Designing a minibinder against a DinB superfamily protein

Our target is a DinB superfamily protein from Cyclobacterium: MYPIGRFQQPKSISLEALSSAILGIHRFPEAVAGLLTDLPEERLDSRYRPGGWTIRQLVHHLADSHMNAYMRFKLALTEETPVIKPYKENHWAALADSKLGIDVSVQLLAGIHERWCFLMQNMDESQWIRRFFHPEQKQSIALNVSALAYDWHGRHHLAHIRLAKLSK

We start from this 83-residue minibinder: GKTFANGYDAMMYAYNEAKGLLSDDHLREAESLLDRAKERDPDGNVDFNEYEDLDIYMDFMEVIHNHGSQEAAQVLKDYYESQ

This is the structural model for those sequences.
Amino acid sequence: MYPIGRFQQPKSISLEALSSAILGIHRFPEAVAGLLTDLPEERLDSRYRPGGWTIRQLVHHLADSHMNAYMRFKLALTEETPVIKPYKENHWAALADSKLGIDVSVQLLAGIHERWCFLMQNMDESQWIRRFFHPEQKQSIALNVSALAYDWHGRHHLAHIRLAKLSK
Amino acid sequence: GKTFANGYDAMMYAYNEAKGLLSDDHLREAESLLDRAKERDPDGNVDFNEYEDLDIYMDFMEVIHNHGSQEAAQVLKDYYESQ
């Protein structure tokens, strides 16, 4: 498990770092789909470690997590430092729809990222420093920081899928 | 478990544990990945925040796991998870 808390927030963000993060986010759904191509249904219940999520849970979580991230972008762009609603990731991963096959969430992720990346590619400097307030973290988070965090988050979830594919 | 000063040292440990078990093709693949990691950072740091570093490390772990030693691959997994 490595939520935003293991991501180390930089003190300043270069345009190069932000551009790299946007590119990583843009490529993420294809990277996920590529790792899951031809994976047998029975392998979806493999875990990357004891007590961790299954591949099935992880893929559905990615769609949930990135849907929330996308909505937070839109809230921060349309309201002044809005308070977002945190969600209980483990409780969501236990809901009935997390037992579905993964194709629906791979498709959802692709759709979310298409709109999210289009939005990011059209944001100006003043939009990138807009913030939302995270009540559990008790801090406001700028959108450029959030982009870096989700690029990091995505890369590590790809690693978890790869680890789970090695497990039995 | 085992601790290492950097990611390259963890990779070298796993390589040395597995090299006698790897086919010639997989040995060359593992050595190529080690070389790429060192080229990216001569001090041996593998930055898991860098996509290319992470990909090299994960590719290497898969070679060790699938074709060498699952015990050695577990050391690589543990190192990654400790970072």
């Amino acid at each position: 498990m490595y939520p935003i808390g293991r991501f180390q927030q930089p003190k300043s963000i270069s345009l190069e770092a932000l551009s790299s993060a946007i590119l990583g986010i843009h490529r993420f759904p294809e990277a996920v789909a590529g790792l899951l191509t031809d994976l047998p249904e029975e392998r979806l219940d493999s875990r990357y470690r004891p007590g961790g999520w299954t591949i099935r849970q992880l893929v559905h979580h990615l769609a949930d997590s990135h849907m929330n991230a996308y909505m937070r972008f839109k809230l921060a762009l349309t309201e002044e430092t809005p308070v977002i609603k945190p969600y209980k990731e483990n409780h969501w991963a236990a809901l009935a729809d997390s037992k579905l096959g993964i194709d629906v969430s791979v498709q959802l992720l692709a759709g979310i990222h298409e709109r999210w990346c289009f939005l990011m590619q059209n944001m100006d400097e003043s939009q990138w420093i807009r913030r939302f307030f995270h009540p559990e973290q008790k801090q406001s988070i700028a959108l450029n920081v959030s982009a870096l965090a989700y690029d990091w988050h995505g890369r590590h979830h790809l690693a978890h899928i790869r680890l789970a594919k090695l497990s039995k | 478990g085992k601790t290492f000063a950097n990611g390259y040292d963890a990779m070298m440990y796993a390589y040395n544990e597995a090299k006698g078990l790897l086919s010639d093709d997989h040995l060359r693949e593992a050595e190529s990945l080690l070389d790429r990691a060192k080229e990216r950072d001569p001090d041996g740091n593998v930055d898991f925040n860098e996509y290319e570093d992470l990909d090299i490390y994960m590719d290497f772990m898969e070679v060790i796991h699938n074709h060498g030693s699952q015990e050695a691959a577990q050391v690589l997994k543990d190192y990654y998870e400790s970072q």

Let's look at the site. It centres on a helical stretch of the target, from Trp152 to Leu166, where arginines sit among hydrophobic side chains. The binder lays helix 3 along it, with three acidic residues around target Arg162. A binder loop meets target Trp152 and His156, while helix 4 reaches target Leu163 and the loop at Tyr48.

Every structure and outcome we discuss is computed rather than measured. Each mutant is built on the running best, and we keep its mutations only if it ranks higher.

1. We begin with Leu54 to Tyr and Glu62 to Gln. Predicted binding is severely impaired. In the starting design, Leu54 rests on target Ala159, and Glu62 forms a salt bridge with target Arg162. The mutant cannot be placed reliably, so we can only infer that a bulky ring, a lost charge or both are responsible.

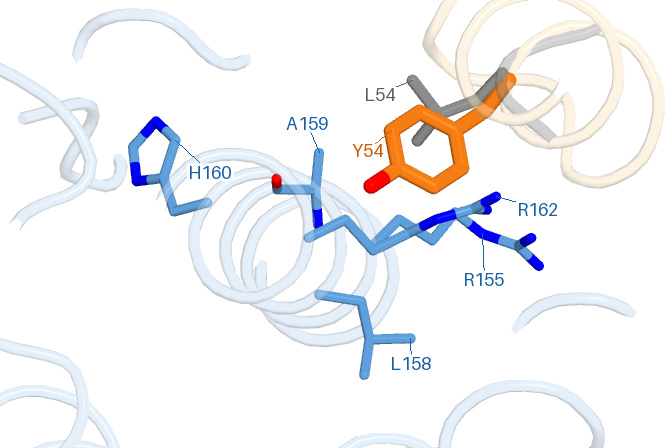
Leu54 to Tyr, overlaid on the earlier pose, with the old side chain gray, the new one orange, and target residues including Arg155, Ala159 and Arg162 blue. Throughout, dashed lines are the polar contacts of just the one model drawn; the text goes by what most predictions agree on, which may be fewer bonds.

2. If we change Gly1 to Ser and Ala18 to Val, recognition of the target is predicted to stay about the same. These positions, at the chain's start and in helix 1, make no lasting target contact before or after. Binder Asn49 gains a backbone hydrogen bond to target Arg155, without evident benefit.

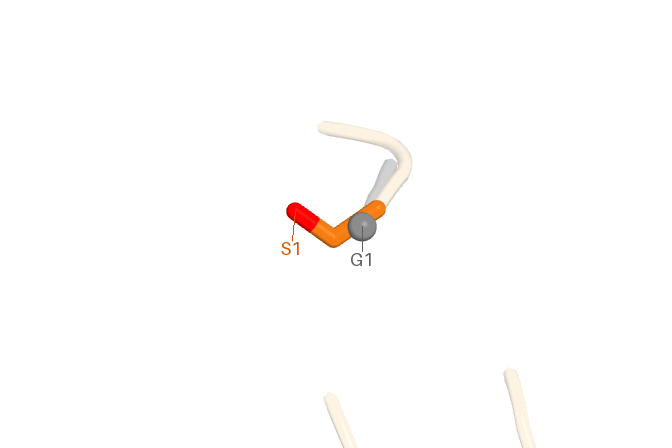
Gly1 to Ser, with no target residue nearby.

3. For Asp59 to Tyr and Glu81 to Leu, the model expects binding to hold. Position 59 gives up its salt bridge to target Arg162. Meanwhile, Leu81 in helix 4 settles against target Ile4, Tyr48, Arg49 and Leu163, where glutamate made only glancing contact. A loss and a gain may be cancelling.

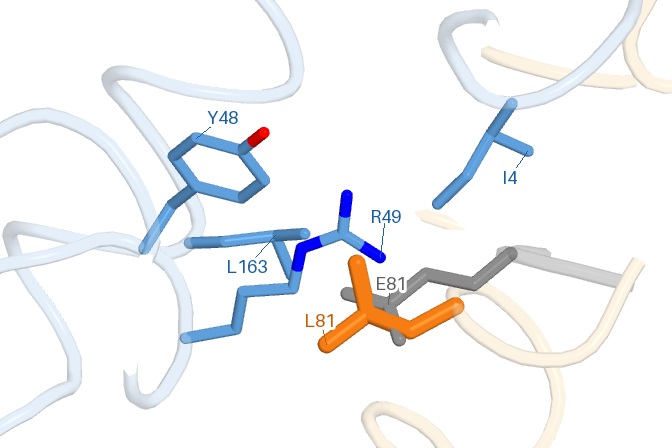
Glu81 to Leu, beside target Ile4, Tyr48, Arg49 and Leu163.

4. Next we compare Asn49 to Met plus His65 to Leu with the running best. Its predicted binding is worse. Asn49 normally hydrogen-bonds to target Trp152, and His65 to the backbone of target Leu166. We have no dependable pose, but hydrophobic replacements would be unlikely to preserve those bonds.

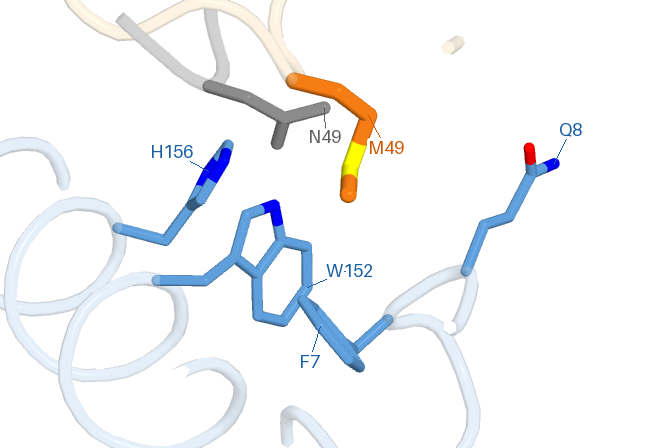
Asn49 to Met, near target Phe7, Gln8, Trp152 and His156.

5. Given Asp41 to Asn and Val75 to Ala, the mutant is expected to roughly equal the running best in binding. Neither the loop position 41 nor position 75 in helix 4 engages the target in either form, which probably explains the indifference.

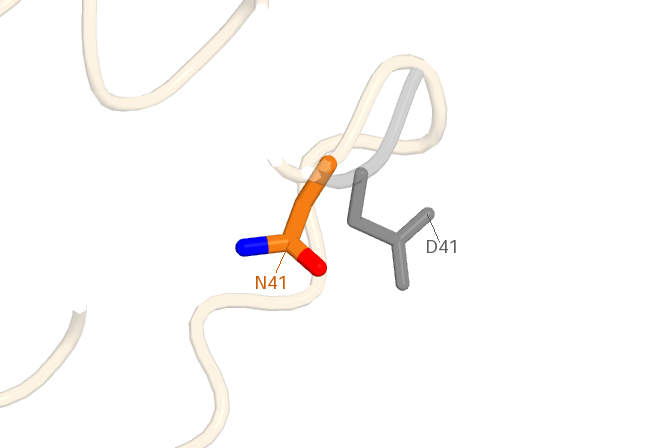
Asp41 to Asn, with no target residue in range.

6. We try Tyr51 to Phe and Glu81 to Asp, and modelled binding holds steady. Either ring at 51, in helix 3, leans on target Arg155, so the hydroxyl seems dispensable. Asp81 only grazes target Arg49, remaining as peripheral as the glutamate.

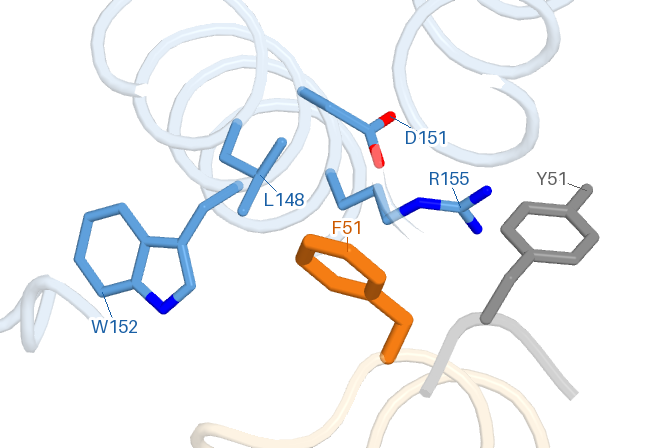
Tyr51 to Phe, among target Leu148, Asp151, Trp152 and Arg155.

7. With Asp59 to Thr and Met61 to Arg, computed binding is badly impaired. No reliable pose emerges. Met61 ordinarily lies against target Leu163, a hydrophobic neighbour ill suited to a charge. Since mutant 3 tolerates losing the Asp59 salt bridge, arginine is the likelier culprit, though we haven't isolated it.

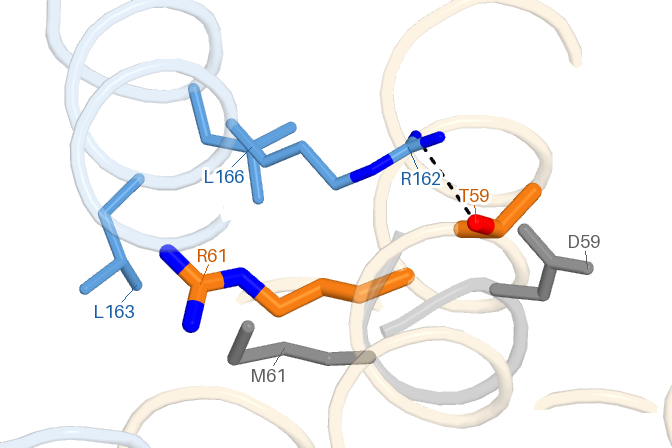
Met61 to Arg and Asp59 to Thr, near target Arg162, Leu163 and Leu166.

8. Should we change Glu62 to Tyr and Glu81 to Asp, recognition is predicted to deteriorate sharply. The model finds no convincing placement. Asp81 is tolerated in mutant 6, so suspicion falls on position 62, where glutamate both pairs with target Arg162 and rests on target Leu166. Both mutants that remove this charge fare very poorly.

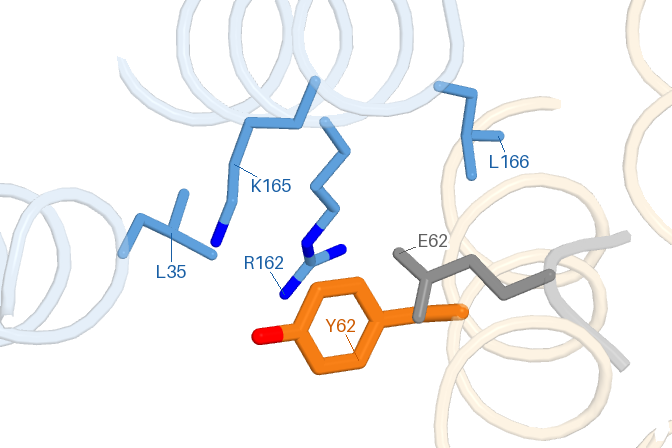
Glu62 to Tyr, beside target Leu35, Arg162, Lys165 and Leu166.

9. For His65 to Gln and Lys77 to Asn, the model expects binding to fall steeply. The original side chains hydrogen-bond to the target's backbone, at Leu166 and Tyr48 respectively. Without a trustworthy pose we can't separate the effects, but this second setback involving His65 suggests that the histidine matters.

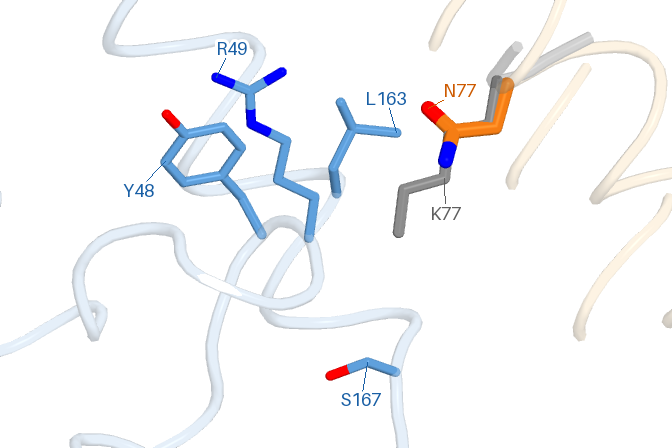
Lys77 to Asn, near target Tyr48, Arg49, Leu163 and Ser167.

10. Now we set Phe48 to Tyr plus Tyr51 to Ala against the running best. Modelled binding is about equivalent. Binder residue 48 keeps its hydrogen bond to target His156, as we might expect of a bond made through its backbone. Ala51 still reaches target Arg155, so a ring there appears unnecessary.

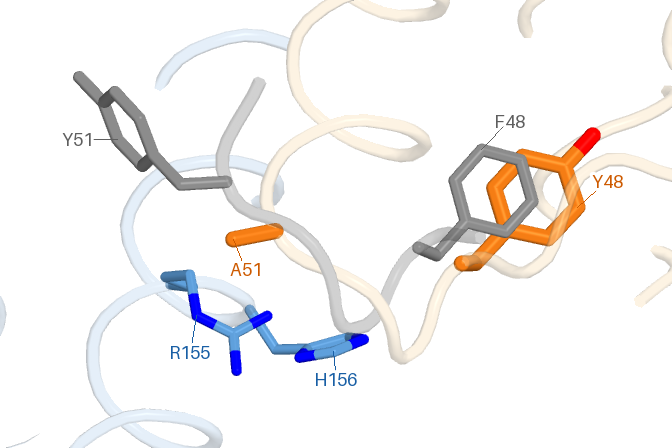
Tyr51 to Ala and Phe48 to Tyr, beside target Arg155 and His156.

11. Given Tyr51 to Ala and Met58 to Val, the mutant is expected to surpass the running best in binding. Position 51 moves from target Arg155 to Trp152 and His156. Position 58 keeps target Arg162 and trades Ala159 for Leu163, while binder Tyr80 and Glu81 pick up target Arg49. Alanine brings no gain in mutant 10, so compact valine may be helping the helix settle, alone or together with it. We carry both mutations forward.

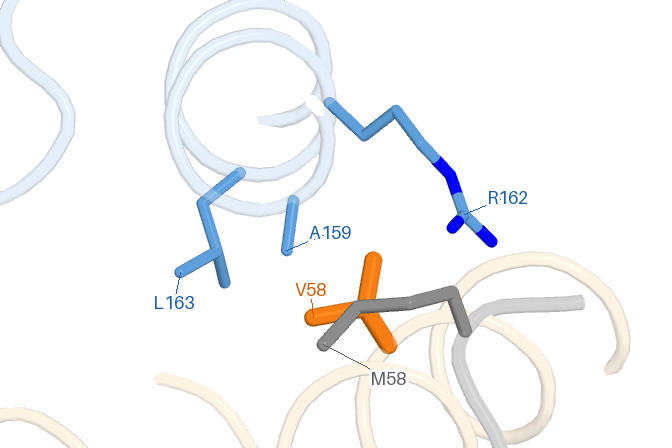
Met58 to Val, facing target Ala159, Arg162 and Leu163.

12. We try Asn49 to Leu and Leu54 to Lys, and binding drops sharply, according to the model. The pose is uncertain. In the running best, Asn49 only brushes the target, whereas Leu54 sits on target Ala159. Recalling the tyrosine in mutant 1, we might infer that this spot prefers a moderately sized hydrophobic side chain.

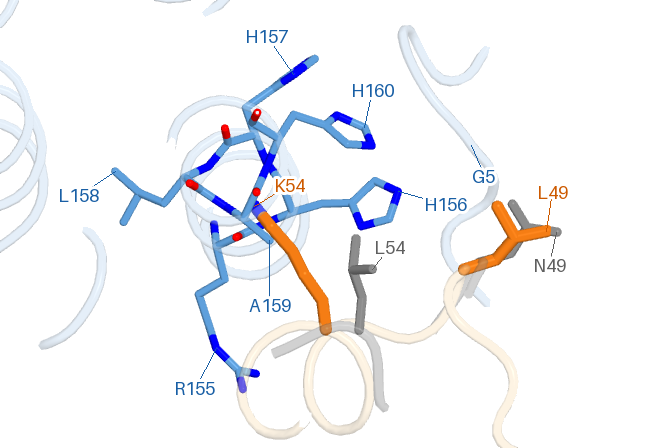
Leu54 to Lys and Asn49 to Leu, overlaid on the earlier pose, near target Gly5 and Arg155 through His160.

13. With Glu52 to Pro and Glu81 to Met, predicted binding is greatly impaired. Glu52 has little target contact to lose, but proline may distort helix 3, and nearby binder Asp55 does lose its salt bridge to target Arg162. Met81 lies against target Tyr48 and Arg49, without the earlier backbone hydrogen bond to Arg49. Either mutation could contribute.

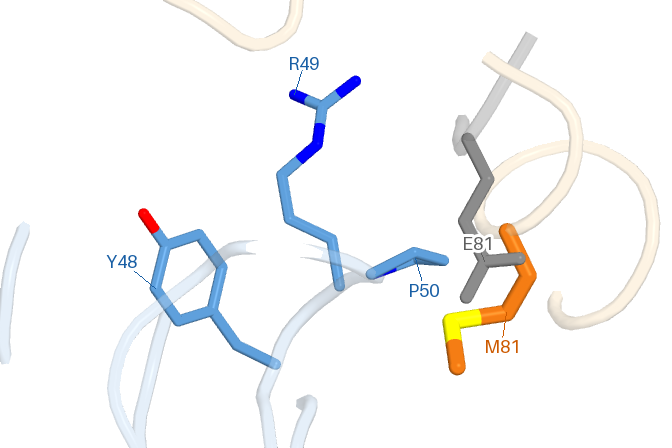
Glu81 to Met, beside target Tyr48, Arg49 and Pro50.

14. If we change Asp55 to Asn and Met61 to Ile, recognition is predicted to improve. In place of a salt bridge, Asn55 makes hydrogen bonds to target Arg162 and the backbone of target Arg155. Ile61 keeps target Leu166 but lets go of Leu163. With binder Asp59 and Glu62 nearby, a third acid may be unnecessary, although we can't divide the credit. Both mutations join the running best.

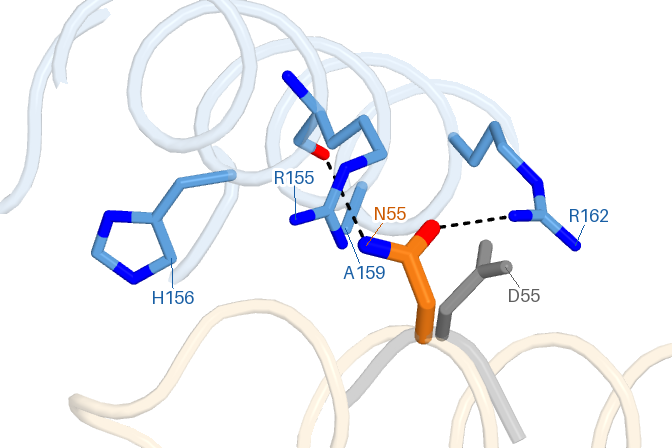
Asp55 to Asn, among target Arg155, His156, Ala159 and Arg162.

15. For Asn49 to Arg and Glu81 to Trp, the model expects little change in binding. Position 49 swaps contact with target Arg6 for a backbone hydrogen bond with target Gly5. Trp81 covers target Arg49 and Pro50, and hydrogen-bonds to the backbone of target Tyr48. These contacts seem worth about as much as those they replace.

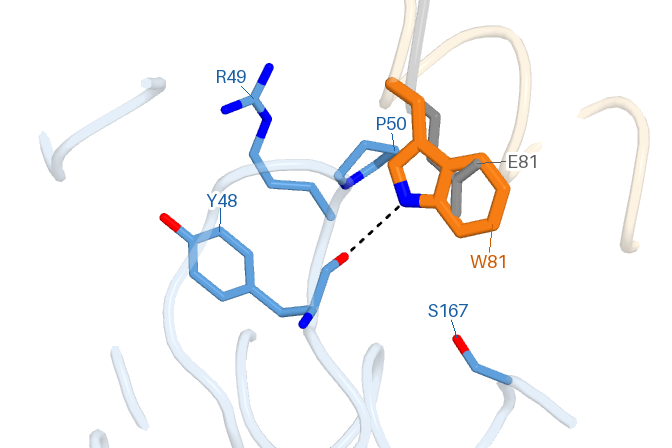
Glu81 to Trp, near target Tyr48, Arg49, Pro50 and Ser167.

16. We weigh Asp47 to Glu plus Gln83 to Asp against the running best, and computed binding comes out worse. Position 47 stays clear of the target, and 83 loses only a faint contact with target Arg49. Yet the pose shifts, taking binder Ala51 off target Trp152 and His156 and bringing binder Asn49 onto that tryptophan. The mutated loop residues' own contacts don't explain the result.

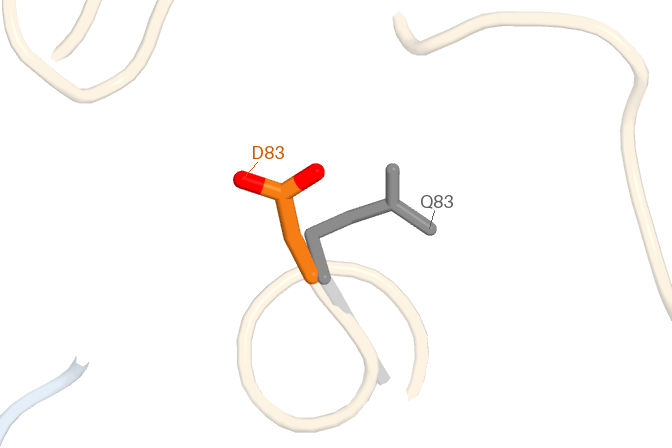
Gln83 to Asp, with the old binder overlaid on the new pose and no target residue nearby.

17. Given Asn45 to Ala and Asn49 to Asp, the mutant is expected to bind about as well as the running best. Loop position 45 remains off the interface. Asp49 adds a salt bridge to its existing contact with target Arg6, but the attraction may only repay the cost of shedding water.

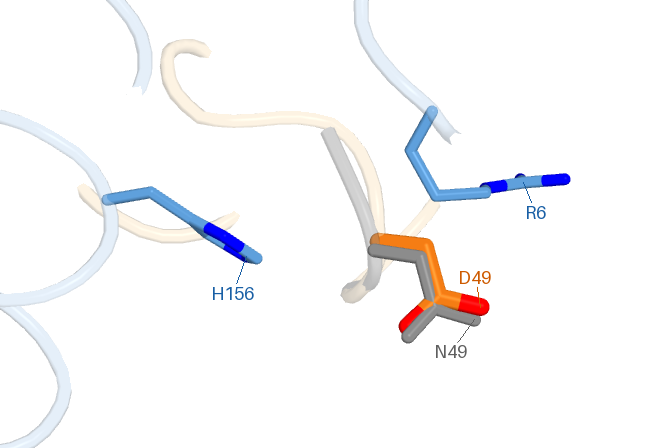
Asn49 to Asp, beside target Arg6 and His156.

18. We try Lys77 to Ala and Glu81 to Leu, and modelled binding rises substantially. Position 77 leaves target Leu166 and Ser167 for Leu163. Position 81 gives up its backbone hydrogen bond and nestles against target Tyr48, Arg49 and Leu163. The pose shifts too, restoring hydrogen bonds from binder Phe48 and Asn49 to target His156 and Trp152. Plausibly, replacing two charges gives helix 4 a better hydrophobic face. Leu81 brings no net gain in mutant 3, so context appears to matter. We keep both mutations.

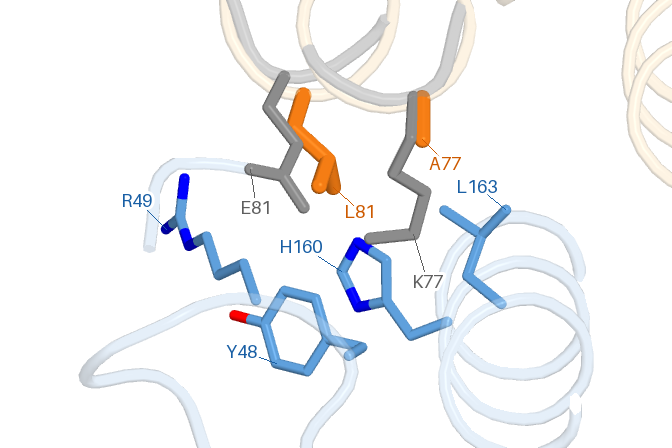
Glu81 to Leu and Lys77 to Ala, with the old binder overlaid on the new pose, near target Tyr48, Arg49, His160 and Leu163.

Mutant 18 is our overall best, ranking far above the start with a confidently predicted interface. It carries Tyr51 to Ala, Asp55 to Asn, Met58 to Val, Met61 to Ile, Lys77 to Ala and Glu81 to Leu.

Here is its sequence: GKTFANGYDAMMYAYNEAKGLLSDDHLREAESLLDRAKERDPDGNVDFNEAEDLNIYVDFIEVIHNHGSQEAAQVLADYYLSQ

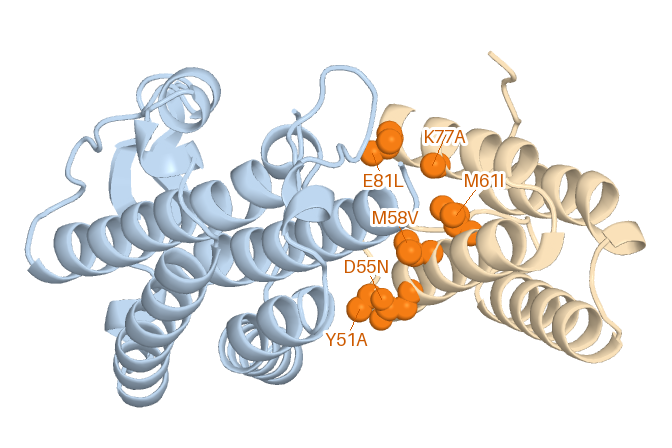
The final complex, with the target pale blue, the binder pale orange, and side chains that differ from the start as orange spheres.

So what does this target want? Remember that our mutations come in pairs, so individual preferences are inferences. The predictions favor hydrophobic cover for target Leu163, supplied by binder Ile61, Ala77, Tyr80 and Leu81, with Leu81 also reaching target Tyr48 and Arg49. Along helix 3, they favor leucine at 54 over target Ala159 and compact valine at 58, while alanine suffices at 51. Asn55 arrives in a favorable pair, though it holds no steady contact in the final pose.

Around that core, the predictions favor polar partners. Binder Glu62 and the more replaceable Asp59 pair with target Arg162, binder His65 bonds to the backbone of target Leu166, and the binder loop at 48 and 49 bonds to target His156 and Trp152. They argue against a large ring or a positive charge at 54, a positive charge at 61, proline within helix 3, and giving up Glu62 or His65.